# Substitutions in a minibinder against a Silvanigrella acyl-CoA thioesterase

The target is an acyl-CoA thioesterase from Silvanigrella, or possibly one domain of it.

Target sequence: MDLNSEWLFIENFKLRWSDIDVYGHLTSSRYIDISIESRSLYLNDELLYFNKLQLITKSLNLDFKKSIYYHDPIILKLKLLSISNASFELLTAFYVNDFLHAEVITKLVVFDKEQNRIIKVPEMIKNKLQLKNSNL

Starting minibinder: GIDKIEKLIKKLKVDSKDIPVIIKSLERVIRMYEKGKPKQFKFDMELALEFMKGFLKDNPDDSNKKTLEELIKEFEKKLQ

Every structure and change in binding described here is computed, not measured.

## Round 1: D18P

The starting binder has no reliable pose, so its D18, in helix 2, has no known partners. What does proline do there?

Result: D18P is predicted to bind worse. The pose stays uncertain, so contacts offer no explanation, though proline often strains a helix. The starting design remains the parent sequence, the best so far.

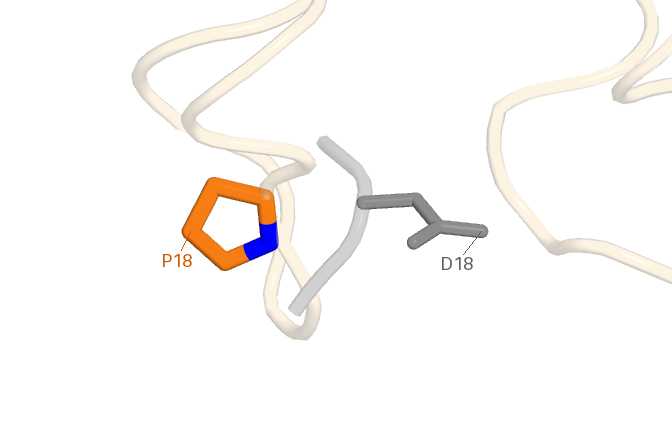
D18P, with the old binder laid onto the new pose and the old side chain in gray, the new in orange; target residues, blue in close-ups, are too distant to appear. Throughout, dashed lines are the polar contacts of just the one model drawn; the text goes by what most predictions agree on, which may be fewer bonds.

## Round 2: R28K

Binder R28, also in helix 2, likewise has no assignable contacts. How does lysine compare?

Result: Predicted affinity increases, and R28K enters the parent sequence. A credible pose emerges, with K28 hydrogen bonding to the backbone of target S40, resting against L41 and forming a salt bridge with E46. Both residues are positive, so lysine's smaller tip may simply fit better.

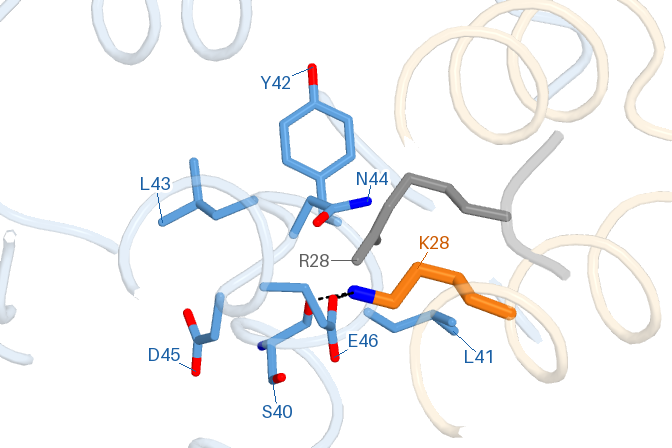
R28K beside target residues S40 through E46.

## Round 3: D18L

Binder D18 now hydrogen bonds to target Y49 and lies against F50. What happens with leucine?

Result: D18L underperforms in silico by a wide margin and is dropped. No dependable pose remains. Leucine, like proline, lacks aspartate's carboxylate, which may help position this end of the helix.

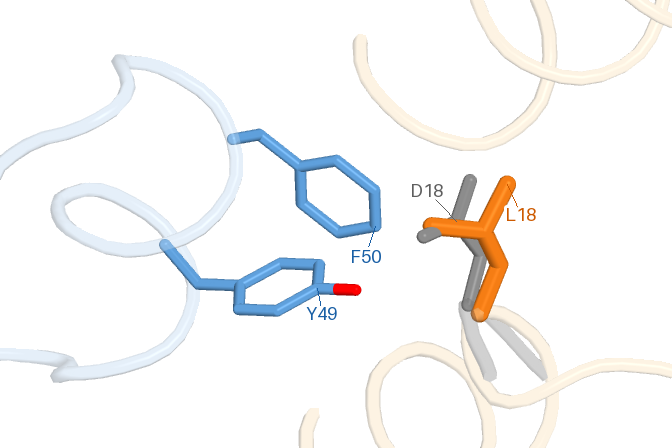
D18L laid onto the earlier pose, with target Y49 and F50.

## Round 4: D44P

In binder helix 3, D44 hydrogen bonds to target N44. How does proline fare in its place?

Result: The calculation strongly disfavors D44P, so D44 stays. The complex can no longer be modelled with confidence. Proline removes the polar side chain and probably distorts the helix too.

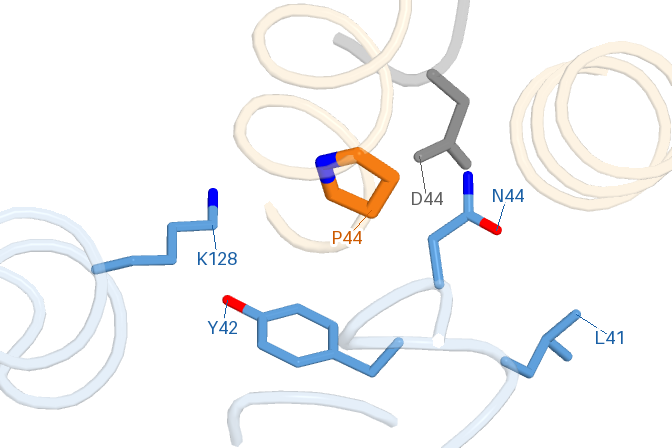
D44P with target L41, Y42, N44 and K128.

## Round 5: K37F

Binder K37, in a loop, touches target F9 and hydrogen bonds to the backbone of I10. What is the effect of phenylalanine?

Result: K37F is predicted to bind far worse and is discarded. Its placement on the target is uncertain. The ring cannot replace lysine's hydrogen bond and may be too bulky beside this strand.

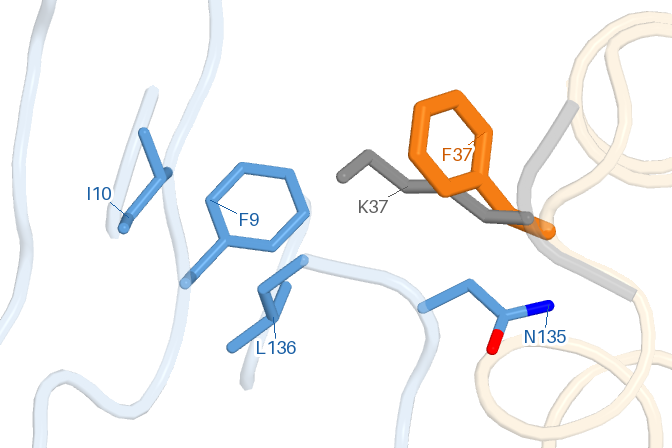
K37F laid onto the earlier pose, with target F9, I10, N135 and L136.

## Round 6: L47Q

Binder L47, in helix 3, nestles against target N44 and the target's own L47. What does glutamine change?

Result: Predicted affinity is about the same, and the parent sequence keeps leucine. Q47 hydrogen bonds to target N44 but leaves target L47, while binder D18 gains contact with Y49. The polar gain and the nonpolar loss seem to cancel.

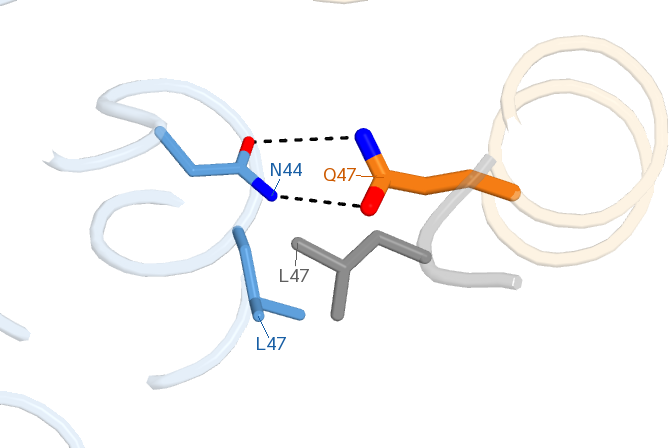
L47Q with target N44 and L47.

## Round 7: K37E

Binder K37 still meets target F9 and the I10 backbone. How does glutamate, with the opposite charge, compare?

Result: Predicted affinity decreases sharply, and K37E is set aside. There is no trustworthy pose. Like phenylalanine, glutamate cannot donate lysine's hydrogen bond, which plausibly matters in this arrangement of the complex.

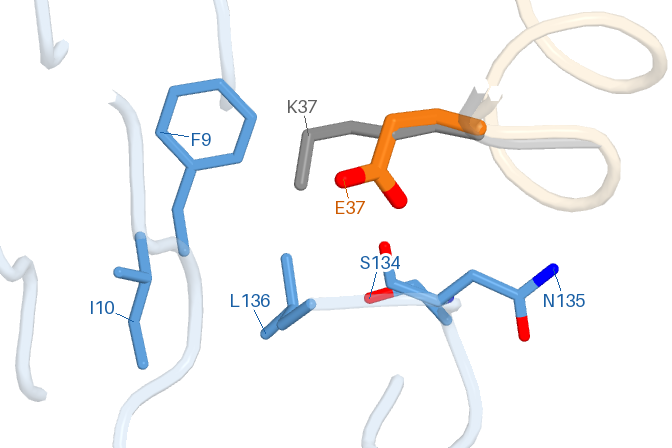
K37E laid onto the earlier pose, with target F9, I10, S134, N135 and L136.

## Round 8: M32V

Binder M32, in helix 2, lies against target F9 and L41. What follows from a change to valine?

Result: M32V is heavily disfavored by the calculation, and methionine stays. The pose becomes unreliable. Valine is probably too short to reach these hydrophobic partners, and its branching suits a helix less well.

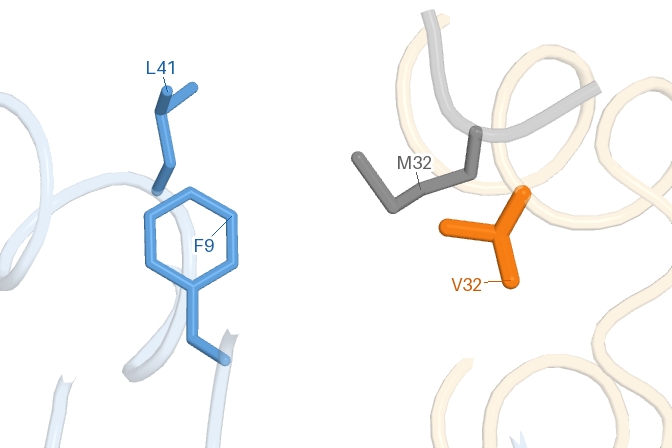
M32V with target F9 and L41.

## Round 9: F51N

Binder F51, in helix 3, touches target E46, L47 and F50. What does asparagine do here?

Result: F51N outperforms the parent sequence in silico and is carried forward. Binder N51 hydrogen bonds to the backbone of target L47 and still touches F50. The pose shifts: binder S25 gains a backbone hydrogen bond to target N44 and contact with target L47, and binder K28 gains a further hydrogen bond to S40. Removing the ring may let helix 2 settle more snugly.

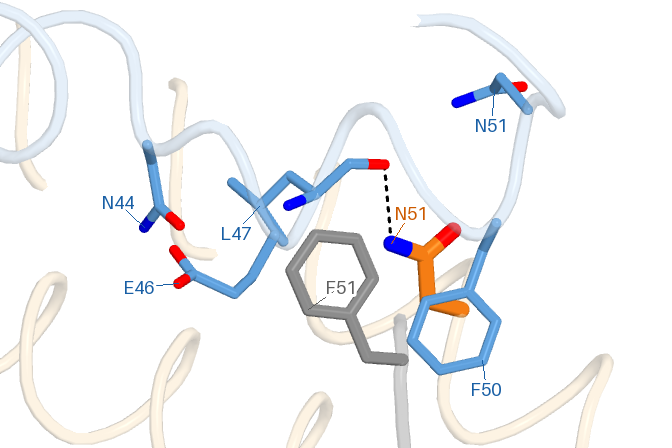
F51N with target N44, E46, L47, F50 and N51.

## Round 10: N51M

Binder N51 bonds to the target's L47 backbone and sits against F50. How does methionine fare?

Result: Predicted affinity falls steeply, so asparagine is retained. N51M has no convincing pose. Methionine's longer side chain cannot make the same hydrogen bond and may crowd the shifted interface.

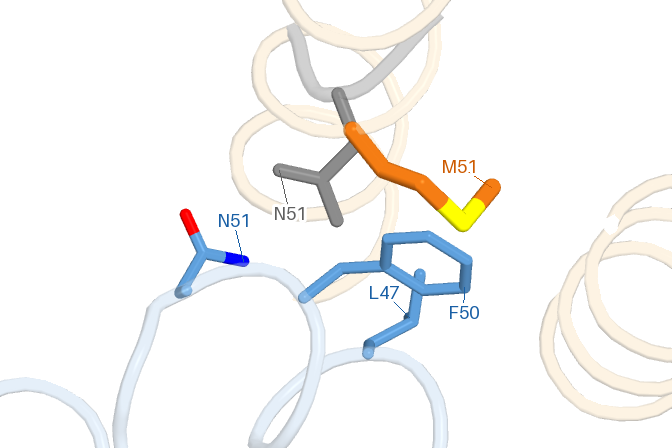
N51M with target L47, F50 and N51.

## Round 11: V21H

Binder V21, in helix 2, is tucked against target E46, Y49 and F50. What difference does histidine make?

Result: The calculation finds little to choose between them, and valine stays. H21 hydrogen bonds to target E46 and still touches Y49 and F50, while binder D18 gains contact with Y49. However, binder K28 loses its E46 salt bridge and its bond to the S40 backbone, and binder F43 leaves target N127. These losses appear to offset the gains.

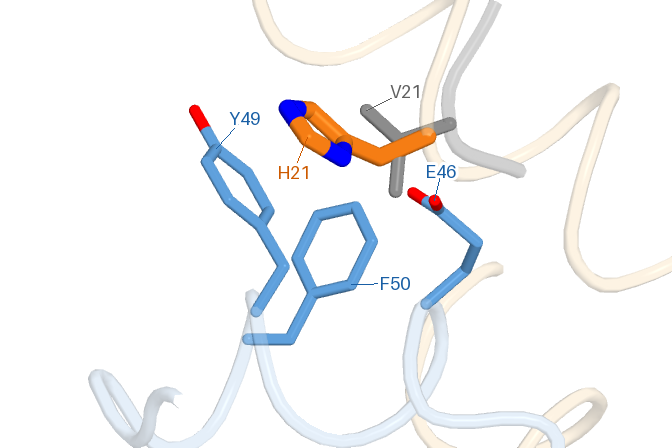
V21H with target E46, Y49 and F50.

## Round 12: N51L

Binder N51 retains its contacts with the target's L47 backbone and F50. How does leucine, of similar size, compare?

Result: N51L is predicted to bind much worse and is not kept. No reliable pose is found. Since phenylalanine, methionine and leucine all trail asparagine, polarity probably matters here as well as size.

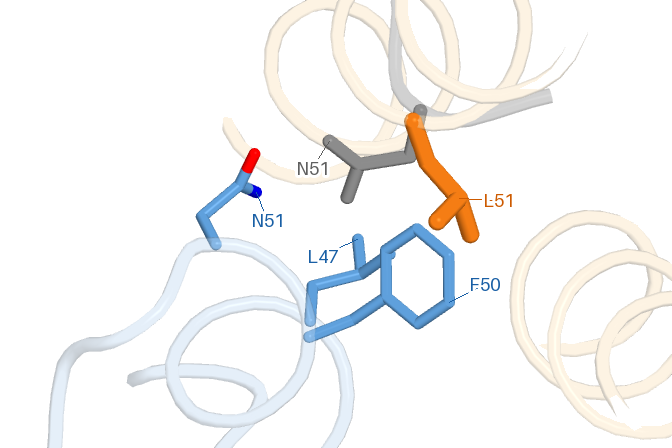
N51L with target L47, F50 and N51.

## Round 13: V21M

Binder V21 still faces target E46, Y49 and F50. What happens with methionine?

Result: V21M underperforms badly in silico, leaving the parent sequence unchanged. Its pose is uncertain. Histidine is tolerated, so size alone is an unlikely cause; methionine may add length without a compensating hydrogen bond.

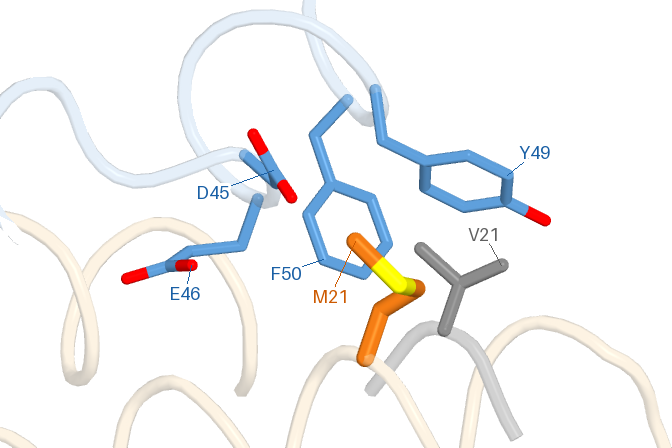
V21M with target D45, E46, Y49 and F50.

## Round 14: D44W

In the current pose, binder D44 touches target L47 and forms a salt bridge with K128. What does tryptophan do?

Result: The calculation strongly disfavors D44W, and aspartate remains. The binder can no longer be placed with confidence. Tryptophan, like proline, removes the negative charge, and its large ring may not fit.

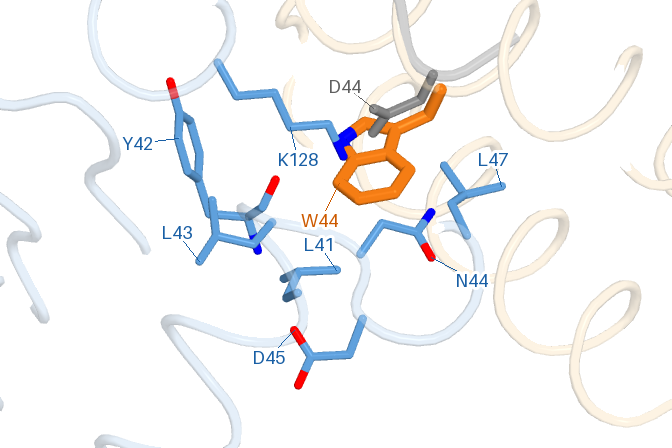
D44W laid onto the earlier pose, with target L41 through D45, L47 and K128.

## Round 15: K28Y

Binder K28 hydrogen bonds to the side chain and backbone of target S40, touches L41 and N44, and pairs with the charge of E46. How does tyrosine fare?

Result: Predicted affinity decreases greatly, so lysine stays. Y28 rests against target S40, L41 and N44, but without the hydrogen bonds or salt bridge. Binder M32 also loses target F9, and binder F43 loses N127. Together with the arginine comparison, this suggests that the site prefers a compact, positive tip.

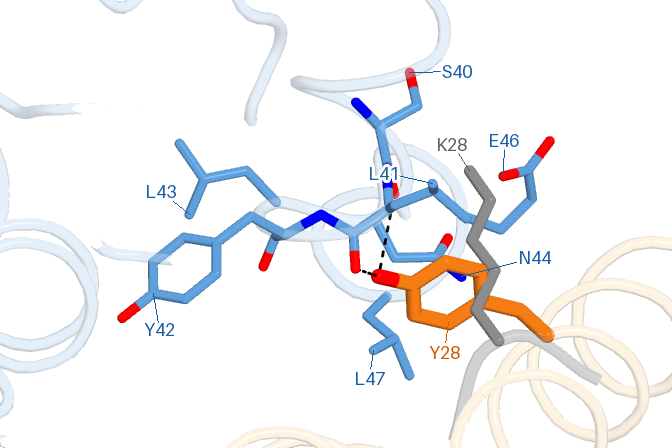
K28Y with target S40 through N44, E46 and L47.

## Round 16: K37L

Binder K37 now only grazes target L8, F9 and N133. What is the effect of leucine in this loop?

Result: K37L is predicted to bind better and joins the parent sequence. L37 settles against target N133. Binder F43 trades target N127 for L131, and binder M32 loses F9. Phenylalanine and glutamate were tested while lysine still bonded to target I10; with that bond already gone, lysine may be easier to replace. Leucine's shape may also help, but the differing poses leave that unresolved.

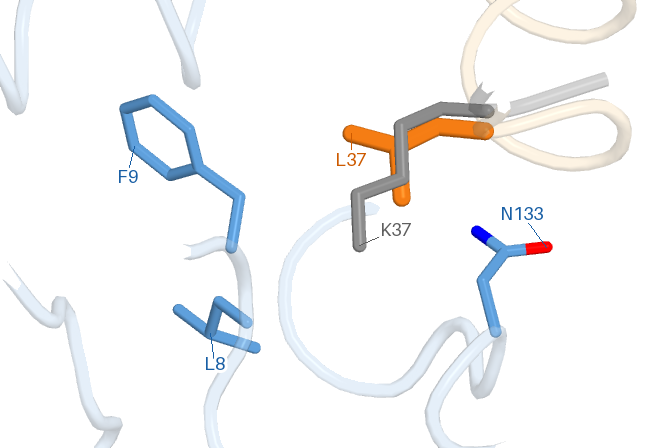
K37L with target L8, F9 and N133.

## Round 17: S25A

Binder S25, in helix 2, touches target E46 and L47 and hydrogen bonds through its backbone to N44. How does alanine compare?

Result: S25A is favored by the calculation and is kept. A25 makes the same contacts, so these do not explain the gain. Alanine's stronger helix preference, or removal of a hydroxyl with no target partner, may contribute.

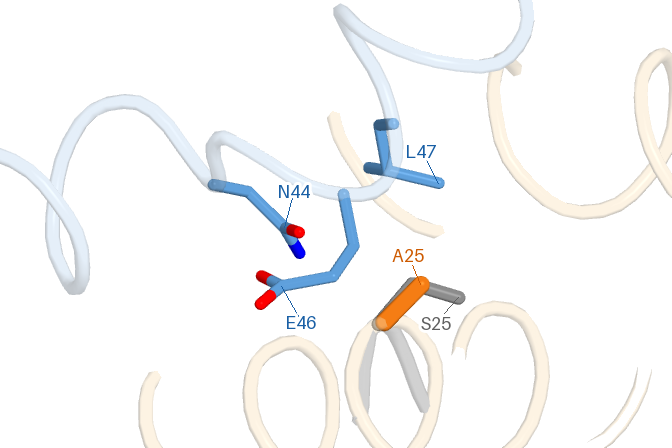
S25A with target N44, E46 and L47.

## The best design

The best design carries S25A, R28K, K37L and F51N. It is predicted to bind far better than the start, with a confidently modelled interface.

Final sequence: GIDKIEKLIKKLKVDSKDIPVIIKALEKVIRMYEKGLPKQFKFDMELALENMKGFLKDNPDDSNKKTLEELIKEFEKKLQ

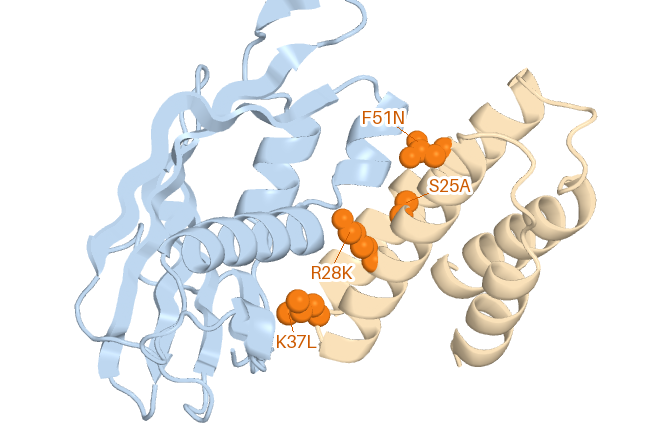
The final complex, with the target in pale blue, the binder in pale orange and side chains that differ from the start as orange spheres.

## What this target wants from a binder

On binder helix 2, the predictions favor lysine at 28, bonding to target S40 and E46, and a small alanine at 25 against E46 and L47. They favor long, hydrophobic M32 beside target L41 and Y42. Near target F50, they prefer aspartate at binder position 18 and valine or histidine at 21.

On helix 3, they favor acidic D44 opposite target K128, leucine or glutamine at 47, and small, polar asparagine at 51. Binder N51 ends up touching only target F50, so its earlier hydrogen bond may not be the whole explanation. In the loop, leucine at 37 is favored beside target N133.

Other modelled contacts are untested by substitution. Binder K24 forms a salt bridge with target E46, and binder R31 and K35 do so with E11. Binder I22 touches target F50, binder K39 and Q40 hydrogen bond to the target's K132 backbone and Y42 respectively, and binder F43 lies against target M124, K128 and L131.

In the binder, the predictions disfavor proline or leucine at 18, methionine at 21, arginine or tyrosine at 28, valine at 32, proline or tryptophan at 44, and hydrophobic side chains at 51. Phenylalanine and glutamate are disfavored at 37, at least in the earlier pose.